Student: The site on this minor tail protein is largely greasy, with leucines, prolines and phenylalanines among a few charges and stretches of exposed backbone. How does a nanobody cover the nonpolar surface while satisfying the polar groups?

The target sequence is: MSELAASLERIVTALEAAGVSATTDARNLNPPCAWVTVADVTTPTLCGGYQVRAAVCLIAGDFGSGQSLGALGELLDKAAEVVTFDEPVKPMTVTPPGVGVALPALVITTTT

The starting nanobody is: EVQLVESGGGLVQAGGSLRLSCVASGISISRAIMAWYRQPPGNERDWVATIIGSYTFYADSVKGRFTVSRDNAKNTLYLQMNSLEPEDTATYYCWDMEFNIWGQGTLVTVSS

The predicted pose of the binder on its target:
Amino acid sequence: MSELAASLERIVTALEAAGVSATTDARNLNPPCAWVTVADVTTPTLCGGYQVRAAVCLIAGDFGSGQSLGALGELLDKAAEVVTFDEPVKPMTVTPPGVGVALPALVITTTT
Amino acid sequence: EVQLVESGGGLVQAGGSLRLSCVASGISISRAIMAWYRQPPGNERDWVATIIGSYTFYADSVKGRFTVSRDNAKNTLYLQMNSLEPEDTATYYCWDMEFNIWGQGTLVTVSS
């Protein structure tokens, strides 16, 4: 497993331990859930070492169901226990590969 | 019918303060995911702040100077703006994520 893939899977494992269903594979989205992907890979220091910045995309599915706002808030509370919020959280749309549509999401940027 | 109505804009000198209000009808803001945006003259609409449950997030340009809060009894979202600068001049909009509804905006002009 590449170091990048291992970094993303550590985030998935931490999220699931906190009660957030999570995946790196967009074909496995089952909202409410977290889709974890790469945001950026930072340049190593002179002493070496890489940091992976990941996007943790919280997706609640259908807003018309009456579950959307509670589900997103709950996911955010749980994610806050196990990942850092390196940038402000703002509502965005994301287009996971292979899904073909833009999905409303709350996007957390975090460093492994 | 869901509506958001901003008010409280006006002319203020640099270094001054202003509080904007966003009165919601047709939705309860107590659990809403909402944001403030602003559109400087001749420019695109920029994200300012997000409120999600107990979490608040701010754009770097306003962090430490602006505060978002809500009053559930009045169904009103507030933006307290302190230490205003001329670059804060914009039309300010509130926005609700669930319904993708914008208010009509309130103009803030900061003179030097």
């Amino acid at each position: 497993m590449s170091e990048l893939a291992a970094s993303l899977e550590r985030i998935v494992t931490a999220l699931e331990a906190a009660g957030v269903s999570a995946t790196t594979d967009a074909r496995n989205l089952n909202p409410p859930c977290a889709w974890v992907t790469v945001a950026d890979v930072t340049t190593p220091t002179l002493c070496g070492g890489y940091q992976v910045r990941a996007a943790v995309c919280l997706i609640a599915g259908d807003f018309g169901s009456g579950q959307s706002l509670g589900a997103l808030g709950e996911l955010l509370d749980k994610a806050a226990e196990v990942v850092t919020f390196d940038e402000p959280v703002k509502p965005m749309t994301v287009t996971p590969p292979g899904v073909g549509v833009a999905l409303p999401a709350l996007v957390i940027t975090t460093t492994t | 019918e869901v509506q958001l109505v901003e008010s409280g804009g006006g002319l203020v000198q640099a270094g001054g303060s202003l509080r904007l209000s966003c009165v919601a009808s047709g939705i309860s803001i107590s659990r809403a995911i909402m944001a403030w945006y602003r559109q400087p003259p001749g420019n695109e609409r920029d994200w300012v702040a997000t409120i999600i449950g107990s979490y608040t997030f701010y754009a770097d340009s306003v962090k430490g100077r602006f505060t978002v809060s809500r009053d559930n009894a009045k169904n009103t979202l507030y933006l307290q703006m302190n230490s205003l600068e001329p670059e804060d001049t914009a039309t300010y909009y509130c926005w609700d994520m669930e319904f993708n509804i914008w208010g009509q905006g309130t103009l803030v002009t900061v003179s030097s």

Tutor: It begins with side chains from its three binding loops, CDR1 to CDR3, and framework Trp47 lying across target helices, strands and loops. Numbering is sequential along each chain. All structures and binding effects here are computed and await experimental testing. Each trial is compared with the parent sequence, meaning the best design so far.

Student: Assuming the Ile52Leu variant in CDR2 were built, would it beat the parent sequence at binding?

Tutor: Probably not; it is predicted to fall far short. Ile52 rests against target Leu76 and Leu106, whereas the leucine variant has no reliable placement. Leucine is equally greasy but branches farther from the backbone, so shape may matter here.

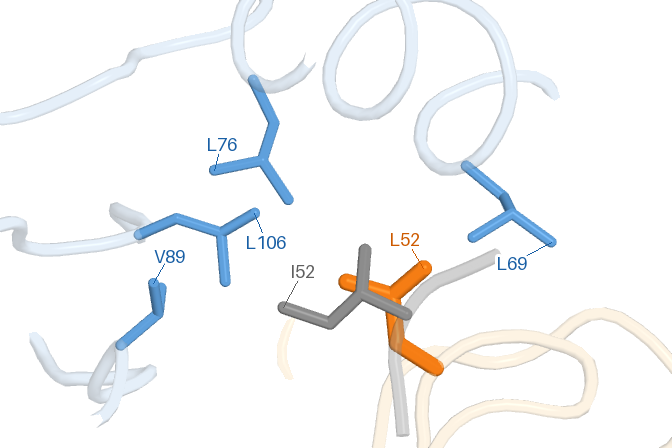
Ile52Leu near target Leu69, Leu76, Val89 and Leu106, with the old side chain gray, the new one orange and target residues blue. The close-ups each come from a single predicted structure, whose polar contacts are dashed; the text goes by what most predictions agree on, which may be fewer bonds.

Student: Does Phe57Ile, also in CDR2, give better affinity?

Tutor: No, poorer predicted affinity. Phe57 lies against Phe85, Pro88 and Val89 in a target loop. With isoleucine the binding arrangement is uncertain, perhaps because a shorter, branched group cannot replace a flat ring.

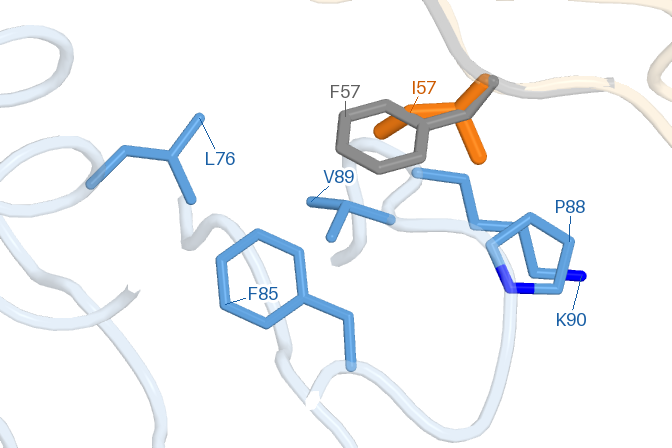
Phe57Ile, laid onto the earlier design's pose, near target Phe85, Pro88 and Val89.

Student: Does Phe57Tyr compromise recognition of the target?

Tutor: Yes, modelled recognition is severely compromised, and no convincing complex emerges. Tyrosine keeps the ring but adds a hydroxyl, which may find neither room nor a partner in that nonpolar patch.

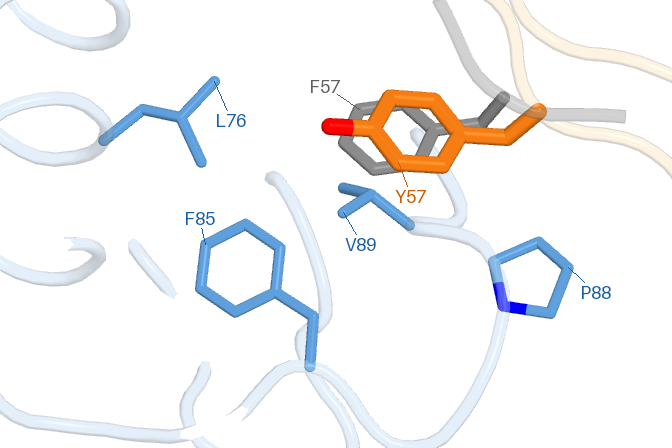
Phe57Tyr near target Leu76, Phe85, Pro88 and Val89.

Student: Compare Tyr55Arg, in CDR2, with the parent sequence: which binds more tightly?

Tutor: The Tyr55Arg variant, by prediction, and it becomes the parent sequence. Tyr55 touches Leu76 and hydrogen-bonds to Asp77 on a target helix. Arginine keeps the Leu76 contact and forms a salt bridge with Asp77. That charge pairing plausibly explains the gain, even as binder Met97 loses touch with target Leu72.

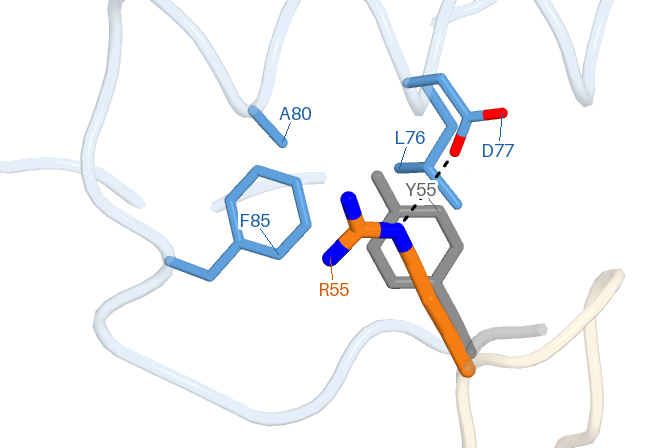
Tyr55Arg near target Leu76, Asp77, Ala80 and Phe85.

Student: Say whether Glu98Leu, in CDR3, raises binding.

Tutor: It doesn't; it lowers predicted binding. Glu98 hydrogen-bonds to the backbone of target Gly64 and Gly66 and touches Leu69. Leucine leans on Gly64, Ser65 and Leu69, but those hydrogen bonds disappear. This glycine-rich stretch seems to favor a polar partner.

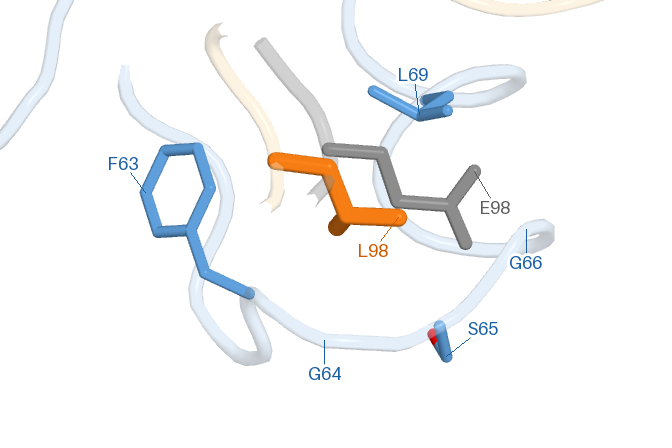
Glu98Leu near target Gly64, Ser65, Gly66 and Leu69.

Student: Would Ile33Gly, in CDR1, outdo the parent sequence?

Tutor: Probably not; it is expected to bind far more weakly. Ile33 meets target Leu69, Leu72 and Leu106, while the glycine variant has no dependable fit. Removing the side chain altogether may leave a gap or loosen the loop.

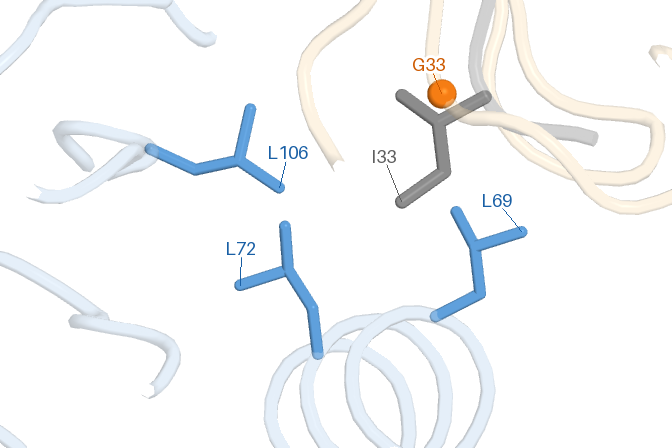
Ile33Gly near target Leu69, Leu72 and Leu106.

Student: Does Phe57Ser improve affinity?

Tutor: No, computed affinity is much poorer, and the binder's placement becomes doubtful. Small, polar serine presumably cannot cover target Phe85, Pro88 and Val89 as the ring does.

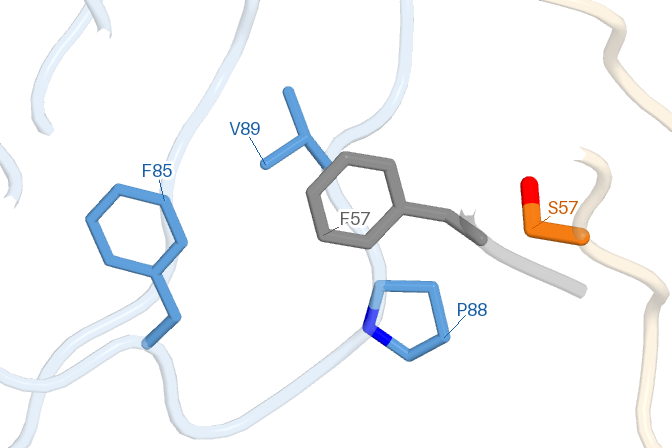
Phe57Ser near target Phe85, Pro88 and Val89.

Student: Is recognition compromised by Phe57His?

Tutor: Yes, heavily, in the prediction. Histidine trades the nonpolar contacts for a hydrogen bond to the backbone of target Val89, and the binder shifts. Its Ile33 leaves target Leu72 and Leu106 for Pro91, its Trp47 loses Pro88, and its Tyr37 gains hydrogen bonds to Thr93. The new bonds apparently cannot repay the lost packing.

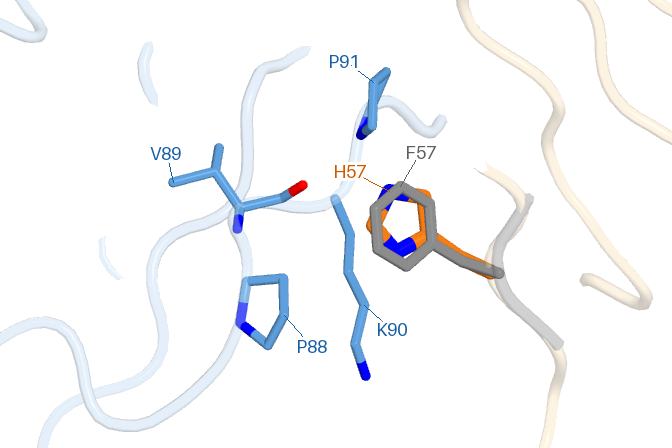
Phe57His, with the old binder laid onto the new pose, near target Pro88, Val89, Lys90 and Pro91.

Student: Compare Phe57Tyr with the parent sequence now that Arg55 is present: which binds more tightly?

Tutor: The parent sequence, by a wide predicted margin. Again, tyrosine yields no trustworthy arrangement in place of phenylalanine's contacts with target Phe85, Pro88 and Val89. The nearby salt bridge does not seem to make the hydroxyl acceptable.

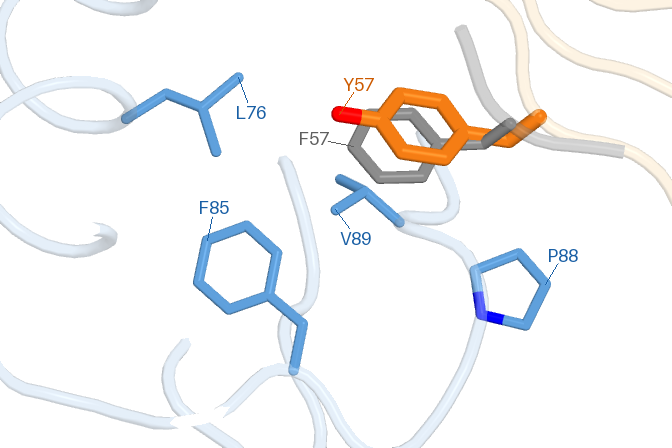
Phe57Tyr near target Leu76, Phe85, Pro88 and Val89.

Student: Say whether Glu98Asp raises binding.

Tutor: It does in the model, and it joins the parent sequence. Aspartate retains the bonds to the backbone of target Gly64 and Gly66 and the contact with Leu69, adding hydrogen bonds to Ser68 and the Gly64 backbone. Binder Met97 regains target Leu72, and binder Phe99 meets Gly64. The charge is unchanged, so the shorter reach probably suits this spot better.

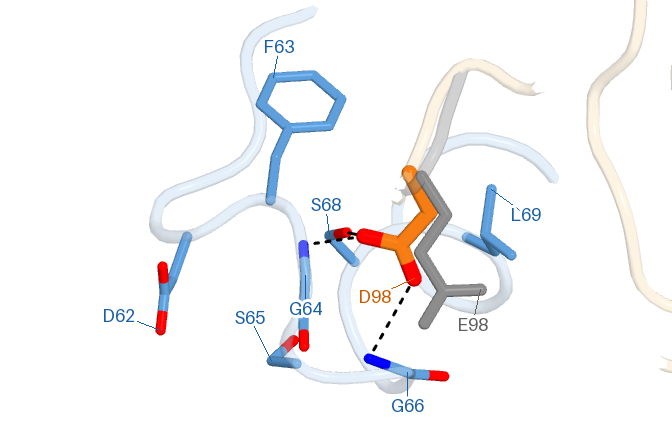
Glu98Asp near target Gly64, Gly66, Ser68 and Leu69.

Student: If Phe99His, in CDR3, were built, would it beat the parent sequence?

Tutor: Probably not; it is predicted to fall short. Phe99 rests on target Gly64, which histidine only grazes. Binder Asp98 loses hydrogen bonds to the Gly64 and Gly66 backbone, and Met97 loses Leu72. A more polar ring may support this part of the loop less well.

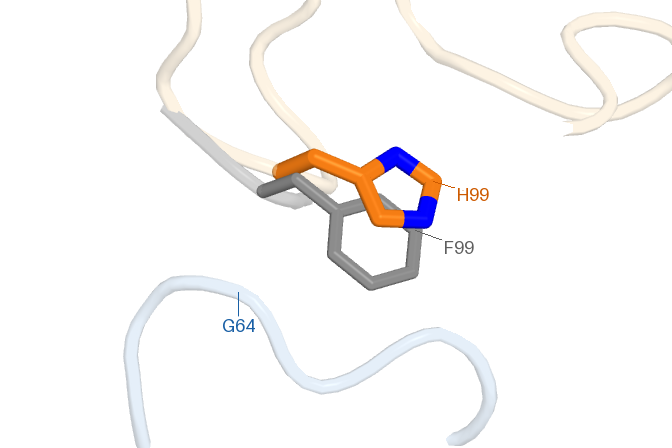
Phe99His near target Gly64.

Student: Does Arg55Asn give better affinity?

Tutor: No, far poorer predicted affinity. Arginine both touches target Leu76 and pairs with Asp77, while asparagine keeps no lasting contact, probably because it is short and uncharged. Binder Tyr37 gains a hydrogen bond to the backbone of target Pro91, without making up the difference.

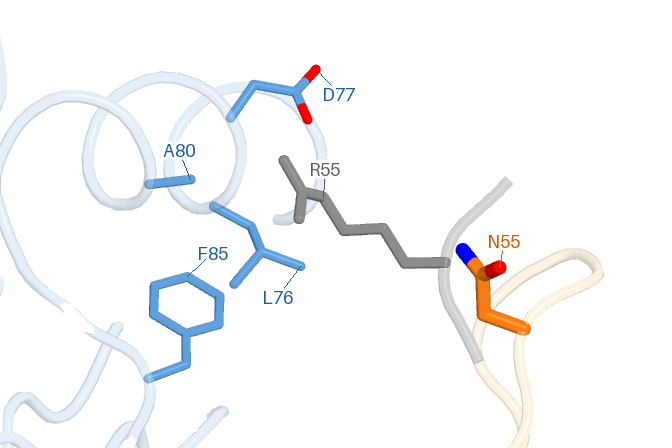
Arg55Asn near target Leu76, Asp77, Ala80 and Phe85.

Student: Does Met97Leu, in CDR3, compromise recognition?

Tutor: Yes, modelled recognition suffers. Methionine reaches target Phe63, Leu72, Pro91, Ala105 and Leu106. Leucine keeps only Pro91 of these and picks up Met92 and Pro104, while binder Ile33 and Trp95 gain contacts with Pro91 and Met92, respectively. A long, flexible chain seems better able to span the hollow between helix and strand.

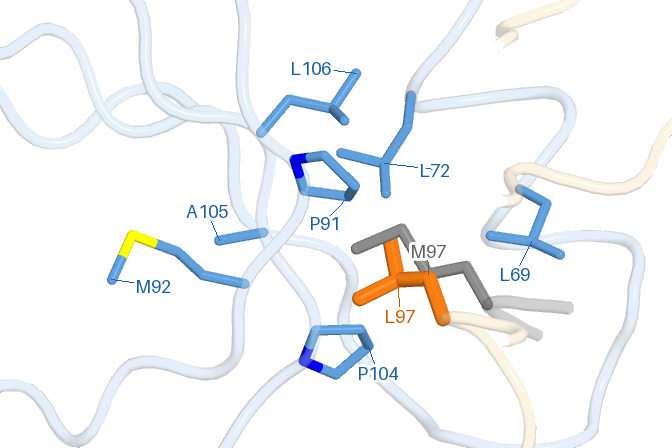
Met97Leu near target Leu72, Pro91, Met92, Pro104, Ala105 and Leu106.

Student: Which binds more tightly, Ile33Asn or the parent sequence?

Tutor: The parent sequence is expected to. Of the three target leucines that isoleucine meets, asparagine just brushes Leu72. Binder Thr50 and Asp98 lose hydrogen bonds to the backbone of target Val89 and Gly64, respectively, and Met97 loses Phe63. The amide may fit awkwardly here.

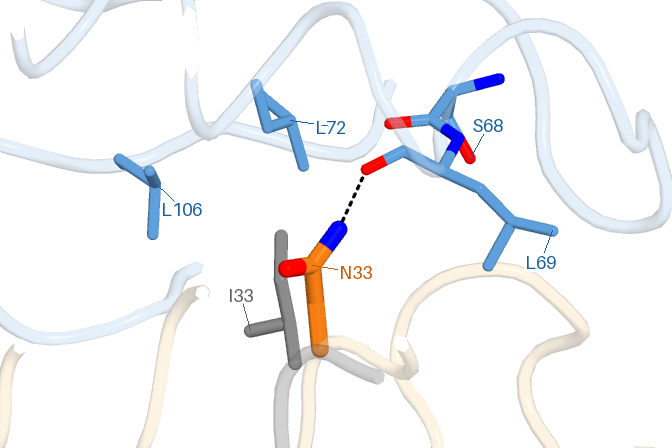
Ile33Asn near target Ser68, Leu69, Leu72 and Leu106.

Student: Say whether Phe99Leu raises binding.

Tutor: It doesn't; predicted binding is flat, so Phe99 stays. Leucine rests on target Gly64 much as phenylalanine does. Taken with histidine, this suggests that nonpolar character matters more here than a ring.

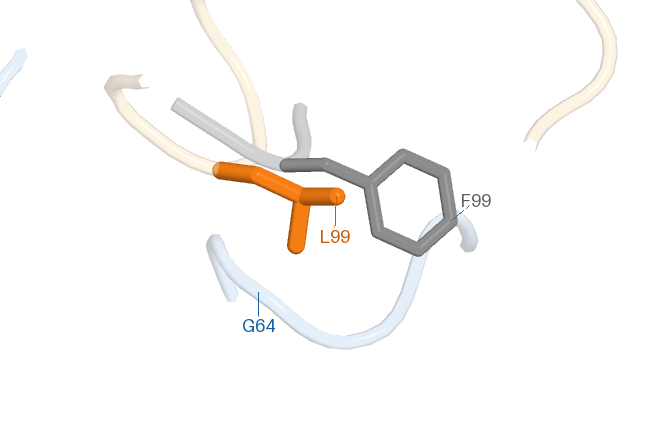
Phe99Leu near target Gly64.

Student: Assuming Arg31Phe, in CDR1, were built, would it bind better than the parent sequence?

Tutor: Probably not; it falls short in the prediction. Both side chains only skim target Leu69, so the contacts do not explain the loss.

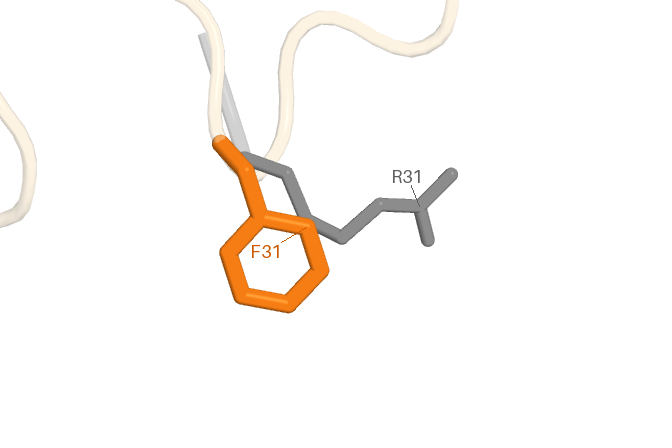
Arg31Phe, with no target residue close enough to be drawn.

Student: Does Ile33Ser give better affinity?

Tutor: No, about equal predicted affinity, and Ile33 stays. Serine keeps only Leu72 of the three target leucines. Binder Met97 loses Phe63 and Asp98 loses hydrogen bonds to the Gly64 and Gly66 backbone, but framework Tyr37 and Trp47 gain contacts with target Pro91, including a hydrogen bond from Tyr37 to its backbone. These may compensate, so a large greasy side chain is not strictly required at position 33.

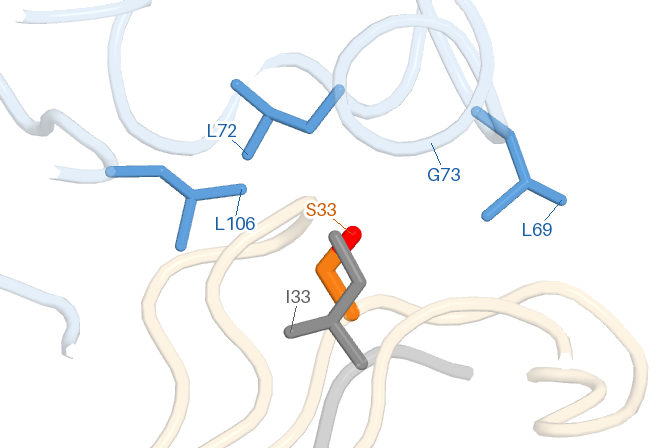
Ile33Ser near target Leu69, Leu72, Gly73 and Leu106.

Student: Does Trp95Tyr, in CDR3, compromise recognition?

Tutor: No, predicted recognition improves, and the substitution enters the parent sequence. Both rings lie against target Pro91, and with tyrosine, binder Ala35 reaches that proline too. The smaller ring may allow closer seating, although binder Met97 loses target Leu72 and Asp98 loses a hydrogen bond to the Gly64 backbone.

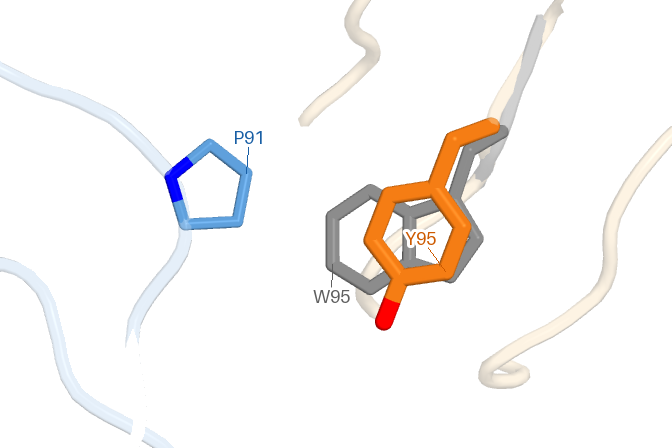
Trp95Tyr near target Pro91.

Student: Compare Ile52Met with the parent sequence: which binds more tightly?

Tutor: The parent sequence, by a large computed margin. Methionine keeps target Leu76 and Leu106 and adds Leu69 and Leu72. However, binder Ile33 loses Leu106, Arg55 loses Leu76, and Phe57 loses Phe85, while new contacts form around target Pro91 and Thr93. The longer chain seems to gain its contacts at its neighbors' expense. As with leucine, isoleucine's compact shape appears hard to replace.

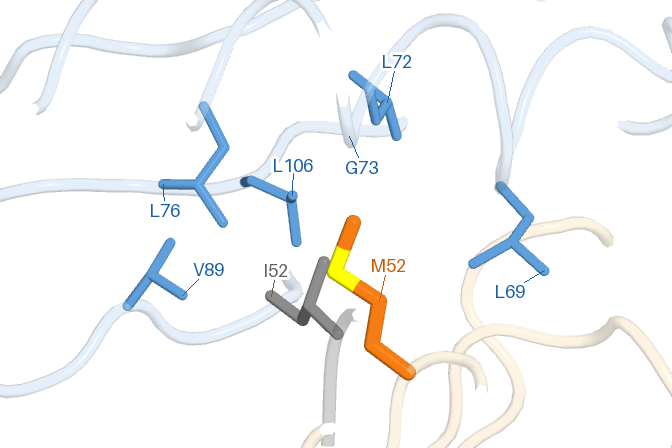
Ile52Met near target Leu69, Leu72, Leu76 and Leu106.

Student: Which design comes out best overall?

Tutor: The one carrying Tyr55Arg, Glu98Asp and Trp95Tyr. It is predicted to bind far better than the starting nanobody, with a confidently modelled interface.

Its sequence is: EVQLVESGGGLVQAGGSLRLSCVASGISISRAIMAWYRQPPGNERDWVATIIGSRTFYADSVKGRFTVSRDNAKNTLYLQMNSLEPEDTATYYCYDMDFNIWGQGTLVTVSS

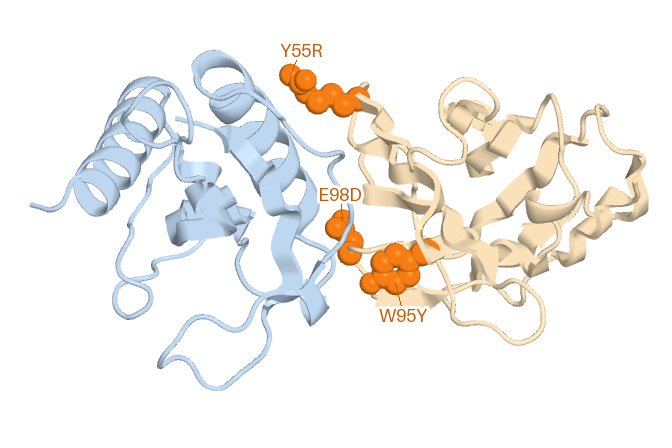
The whole final complex, with the target pale blue, the binder pale orange and the side chains that differ from the start as orange spheres.

Student: So what does this target want from a binder?

Tutor: The predictions favor a closely fitted nonpolar core: binder Ile52 against target Leu76 and Leu106, Phe57 against Phe85, Pro88 and Val89, and flexible Met97 reaching Phe63, Pro91 and the strand from Pro104 to Leu106. Binder Tyr95 and Ala35 meet target Pro91, with tyrosine preferred to tryptophan. Binder Trp47 covers target Pro88 and Lys90, and Thr50 bonds to the Val89 backbone, though neither is varied in these trials.

Around that core, they favor a long, positive side chain at binder position 55 to pair with target Asp77, and a short acidic one at 98 near the glycine-rich stretch, although the final model shows Asp98 only touching target Leu69. Position 99 accepts phenylalanine or leucine, and 33 accepts isoleucine or serine but not glycine or asparagine.

They disfavor reshaping positions 52 and 97, even with similarly greasy residues, and every tested replacement of Phe57. They also argue against asparagine at 55, leucine at 98, histidine at 99 and phenylalanine at 31, and against adding contacts that cost neighboring side chains their own.